How a Nanobody Meets Ribonuclease VapC, One Variant at a Time

The target is the ribonuclease VapC from a Spirochaetaceae bacterium, and the binder is a nanobody, a small single-domain antibody.

Target sequence: MIGIDTSFLVAFELKDHPSHDSARWVASENVDEGFALTSQVLAEFVHVVTDARRFDRPLTMSDALARATTWWNGRELTQVQPSAAAVSLFLTWMHVYGLGRKRLLDTMLAATYKANGISLVISSNWRDFALFPGMHPITI

Starting nanobody sequence: QVQLVESGGGLVQPRGSLRLSCAASGFTVEFSEMSWYRQAPGKEREMVSTISGGSGETNYSDSVKGRFTISRDNAKNTVYLHMNSLKPEDTAVYYCNAEVALRFPWGQGTQVTVSS

In silico complex, binder last:
């Protein structure tokens, strides 16, 4: 079971993204492992791909929400949610590693996957996930 | 199960018209990019038209612009290809395709033959 982060989903869905072909390839090589997705990633995906500061031709909200809906309801995707254990782990990691405000969302995501028994995360930001004990990034 | 079933192909005279249908099950066409492709004998499969999930923005290959129209009916979960001014060069097997997260299902195809 492989946890999805936002950087993977953006690369996978945007045909003009520099890592698009790599994201599609790495996903195809890992299809038998299965994929997990959390609501935090969907919200961040929609936020990123609709941002005119990031893209010359951002997706409309309608198009971004359509893609998010398709992923969330995908039959081969496992929906995971944060738990009290995930929050406790997130706070522990923030304290132990002295992490600043820019690390809040990716640390919560990592803790959510860890608390759900998911140690593999597919991402272009592998260095950010490699910090956490028992988390193993798959680089796109 | 994610499935696509094409229908509406057949034999038609030059300058004639056909409407192809692609009925989808196991996912919602409104939220998915849907496409028509075609493959003539001895040629590679080529894109004909696309319709985006959400807004329904359409795109066409140069060879069909102005003659073909892609549309969808969300209530019937079906995508159409309206083909007008048909030419012998349009003779091919027409395939429906979708992008559904990690899945890229294809239909079995429907034959369109434009007689000369």
């Amino acid at each position: 079971m492989i946890g999805i982060d936002t950087s993977f989903l953006v690369a996978f869905e945007l045909k003009d993204h520099p890592s698009h072909d790599s994201a599609r390839w790495v996903a195809s090589e890992n299809v038998d492992e299965g994929f997990a997705l959390t609501s935090q990633v969907l919200a961040e995906f929609v936020h990123v791909v609709t941002d005119a500061r990031r893209f010359d031709r951002p997706l409309t909200m309608s198009d971004a929400l359509a893609r998010a809906t398709t992923w969330w309801n995908g039959r081969e995707l496992t929906q995971v949610q944060p738990s009290a254990a995930a929050v406790s782990l997130f706070l522990t990691w923030m304290h132990v590693y002295g992490l600043g405000r820019k690390r809040l969302l990716d640390t919560m995501l990592a803790a959510t996957y860890k608390a759900n028994g998911i140690s593999l995360v597919i991402s272009s930001n592998w260095r950010d996930f490699a910090l956490f004990p028992g988390m193993h990034p798959i680089t796109i | 199960q994610v499935q696509l079933v094409e229908s509406g192909g057949g034999l038609v005279q030059p300058r004639g018209s056909l409407r192809l249908s692609c009925a989808a099950s196991g996912f919602t066409v409104e939220f998915s990019e849907m496409s028509w492709y075609r493959q003539a004998p001895g040629k590679e499969r080529e894109m004909v038209s696309t319709i985006s999930g959400g807004s329904g923005e359409t795109n066409y290959s140069d060879s069909v612009k102005g003659r073909f129209t892609i549309s969808r009916d969300n209530a019937k979960n079906t995508v159409y290809l309206h083909m007008n001014s048909l030419k012998p060069e349009d003779t091919a097997v027409y395939y429906c395709n979708a992008e559904v997260a990690l899945r890229f299902p294809w239909g079995q195809g429907t034959q369109v033959t434009v007689s000369s």

Every structure and every outcome described here is computed; nothing has been measured.

Variant 1 carries two mutations, F31L and E99Q, with nanobody residues counted straight along the chain. In the starting design, the binder's Phe31 rests against the target's Ala66 and Thr69, and its backbone hydrogen-bonds to Thr70. The binder's Glu99 forms salt bridges with the target's Lys15 and Arg24. The variant comes out ahead in the prediction, by a plain margin, so both mutations are carried forward. Leu31 keeps all of Phe31's contacts, while Gln99 gives up the salt bridges and hydrogen-bonds to the target's Glu13. One possible reason is that a neutral side chain sits more easily near that acid than glutamate does, though the two mutations are not separated here.

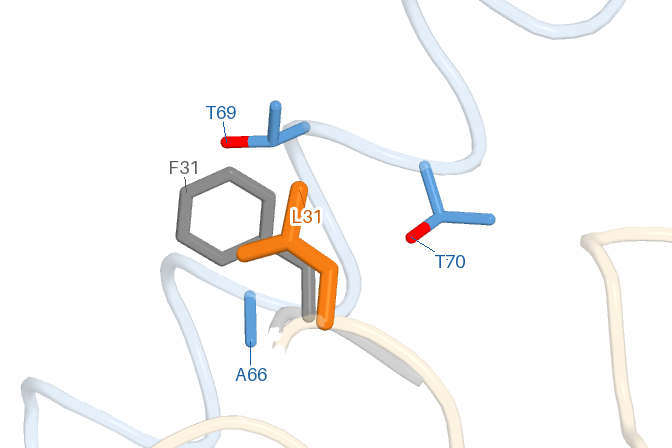
F31L in close-up, with the old side chain gray, the new one orange and the target's Ala66, Thr69 and Thr70 blue. The close-ups each come from a single predicted structure, whose polar contacts are dashed; the text goes by what most predictions agree on, which may be fewer bonds.

Variant 2 adds S52R and L102R to the working design. The binder's Ser52 hydrogen-bonds to the target's Asp63, and its Leu102 lies against a greasy group made of Phe12, Phe35 and Trp71. In the prediction this variant comes out far behind, and the working design stays as it is. The model finds no dependable placement for the nanobody, so there are no new contacts to read. A likely contributor is L102R, which would bring a positive charge to a largely nonpolar surface.

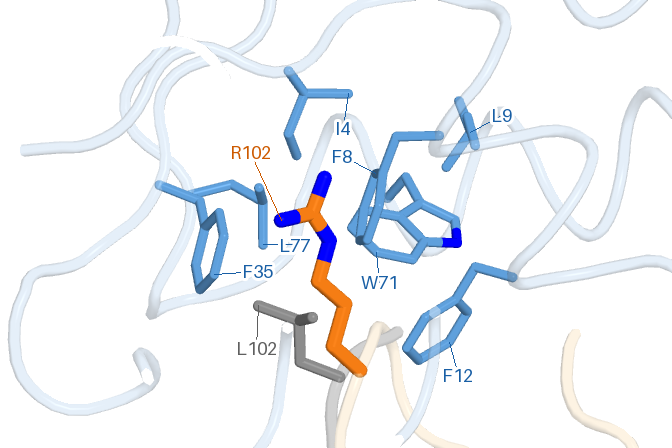
L102R laid onto the earlier design's pose, near the target's Phe12, Phe35, Trp71 and Leu77.

Variant 3 combines L31F, E33Q, G54P and L102A. Before the change, the binder's Leu31 touches Ala66 and Thr69 and bonds to Thr70 through its backbone, Glu33 pairs with Lys15, Gly54 only grazes Ser62, Asp63 and Ala66, and Leu102 covers Phe12, Phe35 and Trp71. The prediction puts the variant level with the working design, which is kept. Phe31 loses the backbone bond, and Gln33 hardly reaches Lys15. In return, Pro54 settles against the three residues that Gly54 grazed, Ala102 bonds to Glu76 through its backbone, and the binder's Arg103 gains a salt bridge with Asp32. Ala102 no longer reaches Phe12, but it still meets Phe35 and Trp71. Gains and losses may simply cancel.

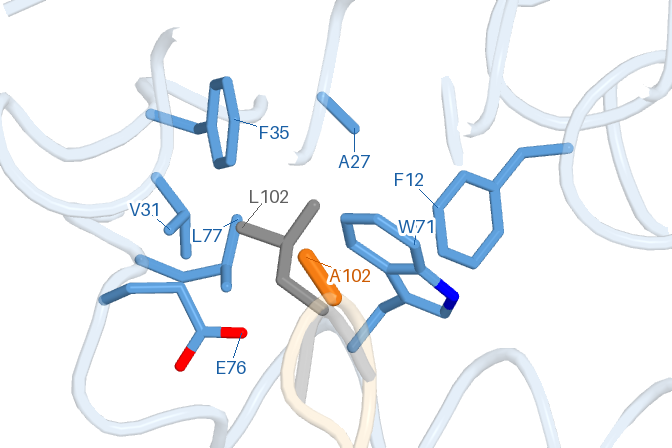
L102A in close-up, with the target's Phe35, Trp71 and Glu76 among the residues drawn.

Variant 4 pairs T28L with L102F. Thr28 has no lasting contact with the target, and Leu102 covers Phe12, Phe35 and Trp71 as before. Neither ahead nor behind, the variant comes out about even in the prediction, and the working design does not change. Phe102 spreads over Ile4, Phe8, Leu9, Phe12, Phe35, Glu76 and Leu77, and its backbone bonds to Glu76. Leu28 still finds no lasting partner, Leu31 loses its backbone bond to Thr70, and Ala101 loses its contact with Thr70. Those losses may offset the wider nonpolar contact.

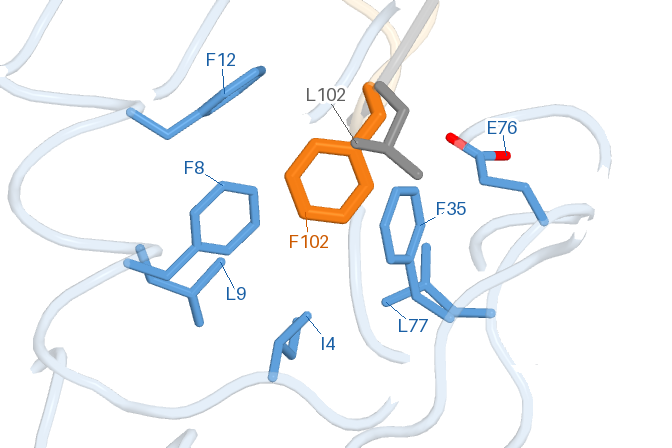
L102F in close-up, with the target's Ile4, Phe8, Leu9, Phe12, Phe35, Glu76 and Leu77.

Variant 5 brings L31F, S55H, L102W and R103Y. Leu31 and Leu102 have the contacts already described. The binder's Ser55 bonds to Asp63 through both backbone and side chain, and Arg103 packs against Glu76 while forming a salt bridge with it. This one comes out behind in the prediction, so none of its mutations is kept. Phe31 and His55 hold the old contacts. Trp102 covers Phe35, Trp71, Gly74, Glu76 and Leu77 but leaves Phe12, and Tyr103 has only a hydrogen bond to Glu76. Losing arginine's charge opposite that acid may be part of the cost.

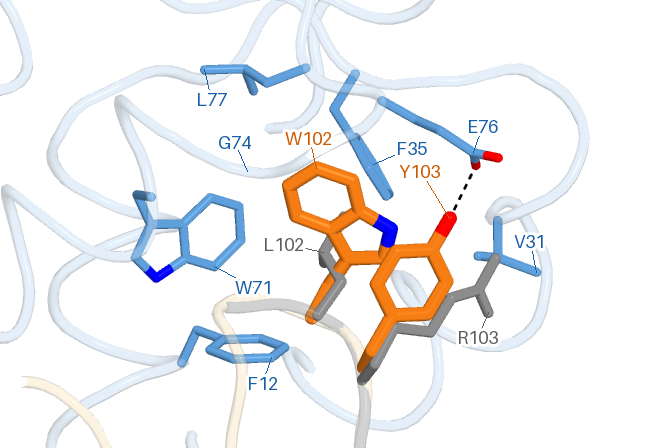
L102W and R103Y in close-up, with the target's Phe35, Trp71, Glu76 and Leu77 among the residues drawn.

Variant 6 makes four mutations: T28L, V29F, S52T and L102F. Thr28 and Val29 have no lasting contact, Ser52 bonds to Asp63, and Leu102 sits on Phe12, Phe35 and Trp71. The prediction places the variant plainly ahead, and all four mutations join the working design. Thr52 keeps the bond to Asp63 and also packs against it. Phe102 reaches Ile4, Leu9, Phe12, Phe35, Trp71 and Glu76, with a backbone bond to Glu76. Elsewhere, Glu33 adds a salt bridge with Arg67, Gly54 a backbone bond to Asp63, and Arg103 a salt bridge with Asp32, while Leu31 loses its backbone bond to Thr70. Since T28L and L102F came out level as a pair, the gain probably needs V29F, S52T or the full combination.

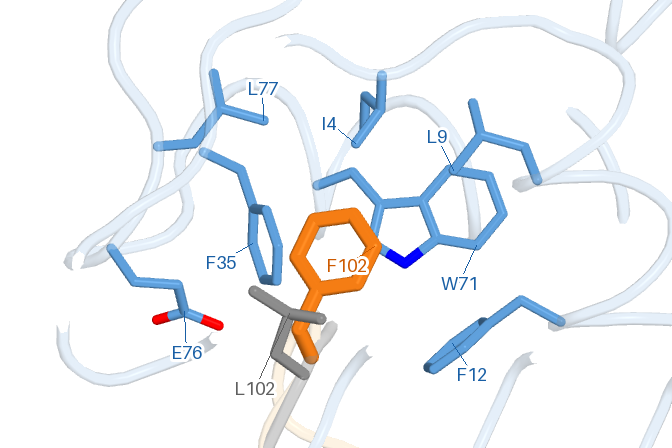
L102F in close-up, with the target's Ile4, Leu9, Phe12, Phe35, Trp71, Glu76 and Leu77.

Variant 7 applies L31F and E57G. Leu31 now touches only Ala66 and Thr69, and the binder's Glu57 sits close to Asp63, a residue of the same charge. The variant comes out ahead in the prediction, again plainly, and becomes the working design, with phenylalanine back at position 31. Phe31 makes the same contacts as Leu31, and Gly57 makes none that last. Leu28 now packs against Asn73, and Glu33 drops Lys15 but keeps Arg67. Relief from the repulsion between Glu57 and Asp63 is a reasonable explanation.

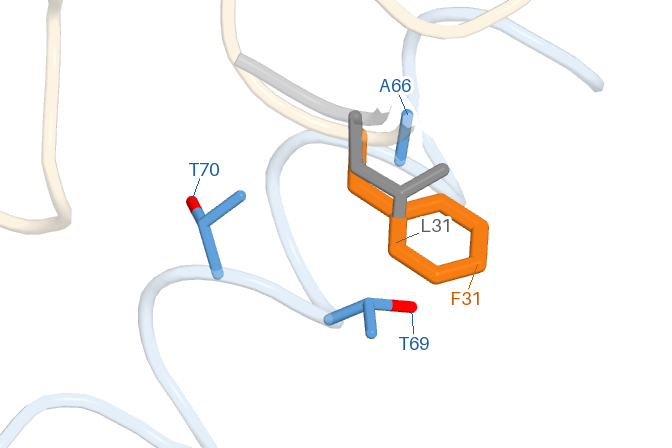
L31F in close-up, with the target's Ala66, Thr69 and Thr70.

Variant 8 tests Q99Y and F104L. In the current working design the binder's Gln99 hydrogen-bonds to Arg67 and packs against it, and Phe104 packs against Phe12 and Arg24. The outcome is far behind in the prediction, and the working design stands. Tyr99 turns to Phe12, Glu13 and Arg24, leaving Arg67, while Leu104 scarcely meets Arg24. Phe102 and Ala101 also lose their backbone bonds to Glu76 and Trp71. The smaller, non-aromatic Leu104 may cover Phe12 less well, but the pair cannot be split.

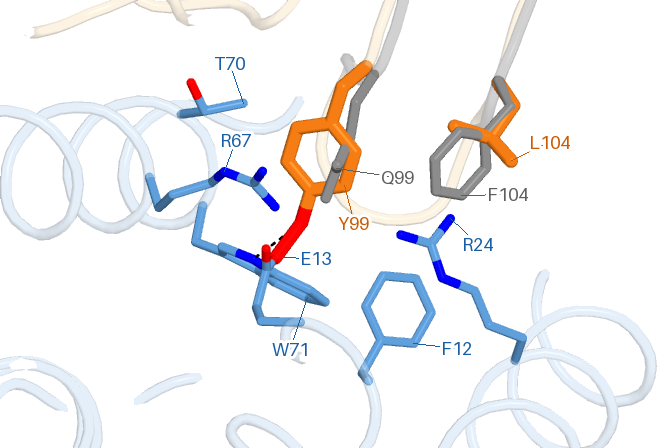
Q99Y and F104L in close-up, with the target's Phe12, Glu13, Arg24 and Arg67 among the residues drawn.

Variant 9 introduces F31N, F102L, R103I and F104Q. Phe31 rests on Ala66 and Thr69, and Phe104 on Phe12 and Arg24. Phe102 spans Ile4, Phe8, Leu9, Phe12, Phe35, Trp71, Glu76 and Leu77 and has its backbone bond to Glu76. Arg103 packs on Val31 and pairs with Asp32 and Glu76. The variant comes out behind in the prediction and is not adopted. Asn31 keeps its neighbors and adds a backbone bond to Thr70, but Leu102 retains only Phe35, Trp71 and Leu77, Ile103 touches nothing lastingly, and Gln104 keeps only Arg24. An uncharged Ile103 cannot pair with the two acids, which probably hurts.

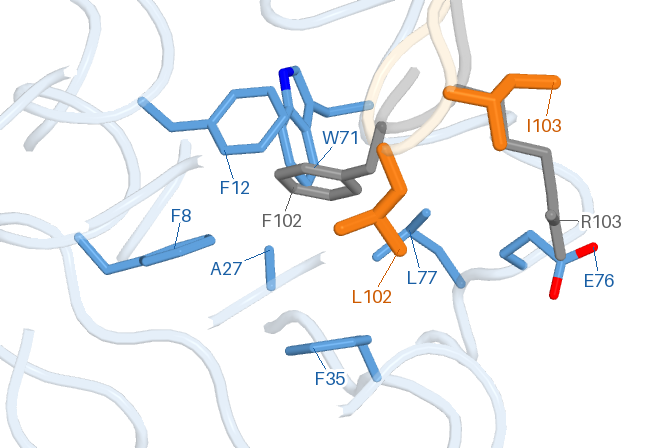
F102L and R103I in close-up, with the target's Phe12, Phe35, Trp71, Glu76 and Leu77 among the residues drawn.

Variant 10 holds F29V, T52S, Q99E and F102L. Phe29 has no lasting contact, Thr52 bonds to and packs on Asp63, Gln99 engages Arg67, and Phe102 covers its broad nonpolar patch. Far behind is where the prediction puts it, and the working design remains. Ser52 barely meets Asp63, Glu99 pairs with Lys15 and Arg24, and Leu102 keeps Phe12, Phe35, Trp71 and Glu76, including the backbone bond. Gly54 and Ala101 lose their backbone bonds. The smaller Leu102 covers less of the patch, a plausible part of the loss.

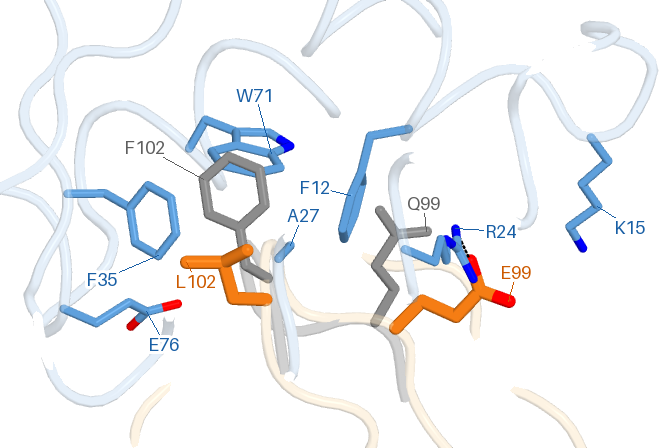
F102L and Q99E in close-up, with the target's Phe12, Lys15, Arg24, Phe35, Trp71 and Glu76 among the residues drawn.

Variant 11 has Q99E again, now with F102I. The starting contacts are the same: Gln99 on Arg67, Phe102 across the nonpolar patch and bonded to Glu76. It comes out behind in the prediction, and neither mutation is kept. Glu99 gains a salt bridge with Arg24 but lies near Glu13, a like charge. Ile102 touches Phe12, Ala27, Val31, Phe35 and Glu76 without the backbone bond, and Arg103 loses its pairing with Asp32. Repulsion between Glu99 and Glu13 may contribute.

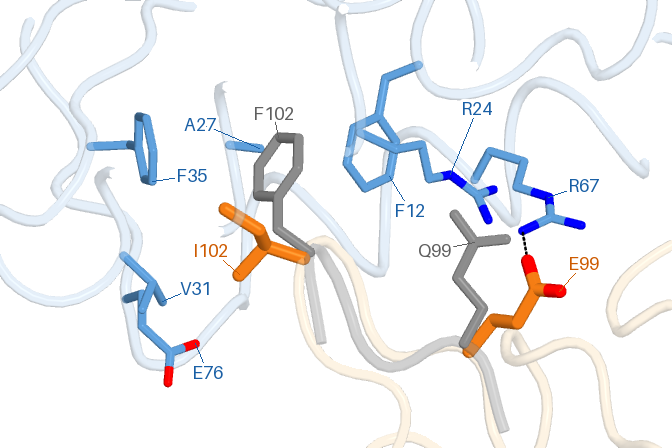
F102I and Q99E in close-up, with the target's Phe12, Arg24, Phe35, Arg67 and Glu76 among the residues drawn.

Variant 12 mixes F31H, S55R, A101E and F102V. Phe31 sits on Ala66 and Thr69, Ser55 makes its two bonds to Asp63, Ala101 packs on Trp71 and bonds to it through the backbone, and Phe102 fills the nonpolar patch. The prediction leaves this variant far behind, so the working design is unchanged. No trustworthy arrangement of the complex emerges, and new contacts cannot be described. A charged Glu101 against Trp71 is one possible cause among four.

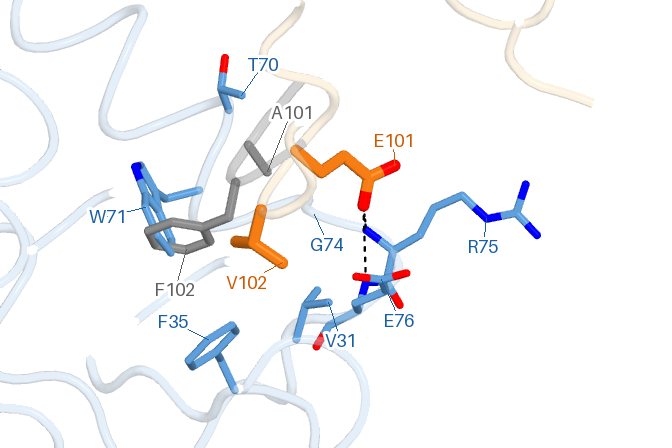
F102V and A101E in close-up, with the target's Phe35, Trp71 and Glu76 among the residues drawn.

Variant 13 includes G26R, F31Y, G53P and S55Y. Gly26 brushes Arg75, Gly53 brushes Ala66, and Phe31 and Ser55 hold their usual places. Once more the variant comes out far behind in the prediction, and it is set aside. Tyr31 keeps Ala66 and Thr69, and Pro53 packs on Ala66, but Arg26 has no lasting contact and Tyr55 merely brushes Ser62. Losing both of Ser55's bonds to Asp63 is the clearest likely reason, perhaps because tyrosine is too bulky there.

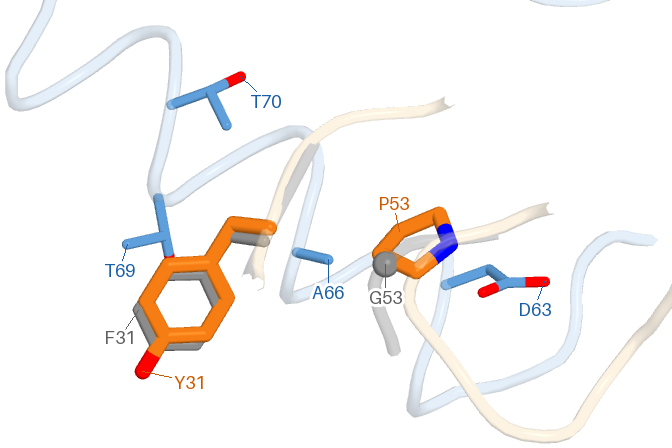
F31Y and G53P in close-up, with the target's Asp63, Ala66, Thr69 and Thr70.

Variant 14 swaps in F31W and S32T. Phe31 packs on Ala66 and Thr69, and Ser32 lightly touches Thr70. The two designs come out level in the prediction, and the working design is retained. Trp31 and Thr32 reproduce the old contacts, though Gly54 loses its backbone bond to Asp63. Both replacements resemble the originals in character, which fits the small effect.

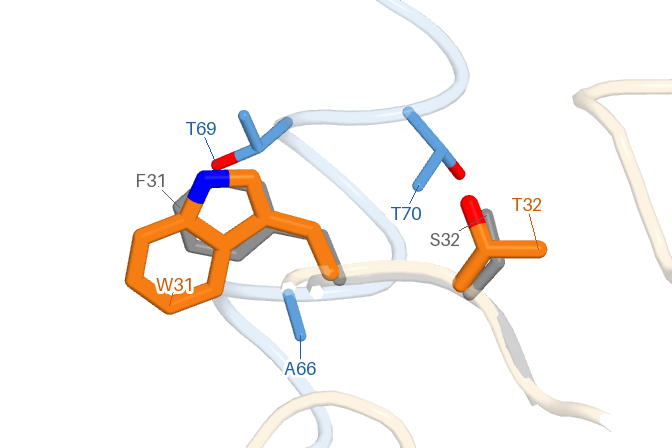
F31W and S32T in close-up, with the target's Ala66, Thr69 and Thr70.

Variant 15 puts E33Y beside T52R. Glu33 forms a salt bridge with Arg67, and Thr52 bonds to and packs on Asp63. The variant comes out behind in the prediction, and the working design holds. Tyr33 packs on Arg67 and hydrogen-bonds to Glu13, while Arg52 forms a salt bridge with Asp63. Yet Gly54 and Ala101 lose their backbone bonds, and Arg103 comes near Arg75, a like charge. The new charge pair at position 52 apparently does not make up for these losses.

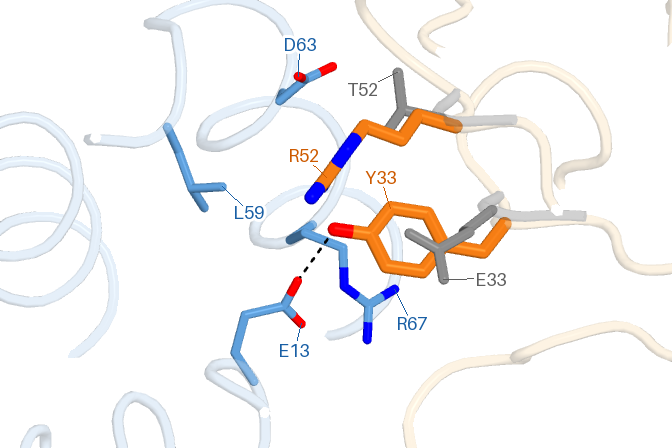
E33Y and T52R in close-up, with the target's Glu13, Asp63 and Arg67 among the residues drawn.

Variant 16 unites E33V, S55R, Q99D and R103K. The residues replaced are Glu33, paired with Arg67; Ser55, bonded to Asp63; Gln99, on Arg67; and Arg103, paired with Asp32 and Glu76. It comes out far behind in the prediction, and nothing is carried forward. The model again offers no reliable placement. Val33 cannot pair with Arg67, which may matter, but no single mutation can be blamed.

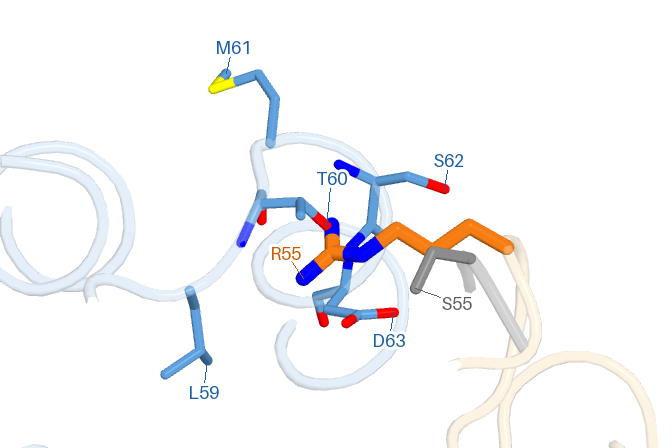
S55R laid onto the earlier design's pose, near the target's Ser62 and Asp63.

Variant 17 gathers L28Q, S32P, E33N and G53I. Leu28 packs on Asn73, Ser32 touches Thr70 lightly, Glu33 pairs with Arg67, and Gly53 brushes Ala66. The prediction has it far behind, and the working design persists. Ile53 packs on Ala66, but Gln28 and Pro32 have no lasting contacts and Asn33 scarcely reaches Arg67. Thr52 also loses Asp63. A neutral Asn33 gives up the charge pairing with Arg67, a probable share of the loss.

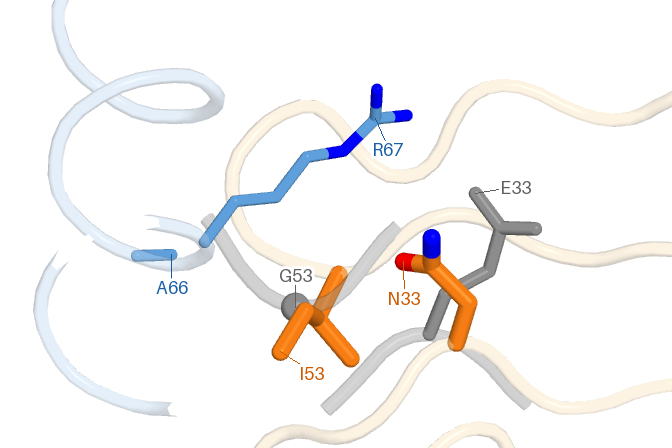
G53I and E33N in close-up, with the target's Ala66 and Arg67.

Variant 18 joins L28F to A101V. Leu28 packs on Asn73, and Ala101 packs on Trp71 with a backbone bond to it. The variant comes out far behind in the prediction, and the working design is kept. Phe28 still packs on Asn73. Val101 touches Trp71, Glu76 and Leu77 but loses the backbone bond, and Phe102 loses both Trp71 and its bond to Glu76. The bulkier Val101 may disturb its neighbor.

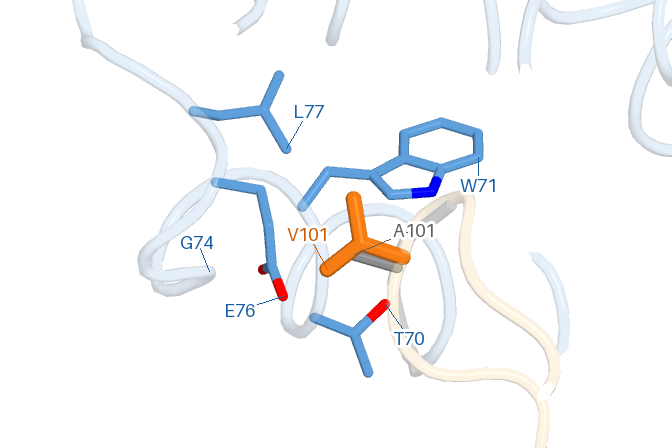
A101V in close-up, with the target's Trp71, Glu76 and Leu77 among the residues drawn.

The overall best is therefore the design set by variant 7, which comes out far ahead of the starting design in the prediction. It differs by T28L, V29F, S52T, E57G, E99Q and L102F.

Final nanobody sequence: QVQLVESGGGLVQPRGSLRLSCAASGFLFEFSEMSWYRQAPGKEREMVSTITGGSGGTNYSDSVKGRFTISRDNAKNTVYLHMNSLKPEDTAVYYCNAQVAFRFPWGQGTQVTVSS

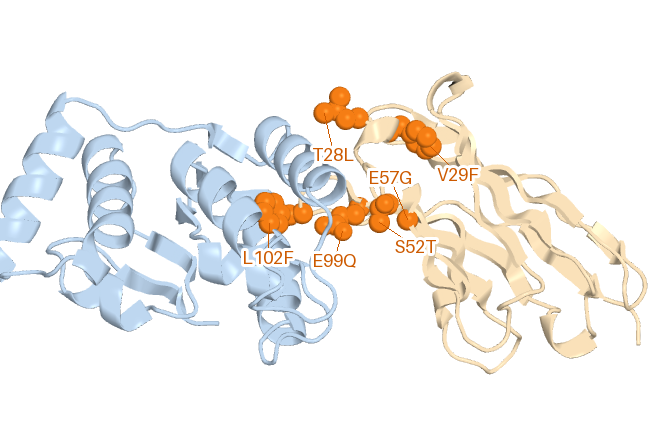
The whole final complex, with the target pale blue, the binder pale orange and the side chains that differ from the start as orange spheres.

For this target, the predictions favor a binder with a nonpolar center and well-placed polar contacts around it. Position 102 carries the center: phenylalanine covers the patch from Ile4 to Leu77 most broadly. Leucine, isoleucine and valine there appear only in groups that fall behind, and arginine is best avoided. Next to it, position 101 seems to want small alanine, and position 104 an aromatic phenylalanine, though each was tested only alongside other mutations.

Around Asp63, the predictions favor threonine at 52, serine at 55 and no negative charge at 57. Large residues at 55 are risky, although histidine kept the bonds in a variant that still fell behind. Position 33 favors glutamate facing Arg67; its neutral replacements fell behind in the later design, while glutamine came out level in an earlier group. Arginine at 103 suits the acids Asp32 and Glu76. At 99, neutral glutamine looks better than glutamate, whose salt bridges come with Glu13 close by.

Position 31 is more forgiving: phenylalanine, leucine and tryptophan all sit well on Ala66 and Thr69. Leucine at 28 can add contact with Asn73, and the part played by phenylalanine at 29 is unexplained, since it touches nothing lastingly. Because most mutations came in groups, these are leanings for each position, not settled rules.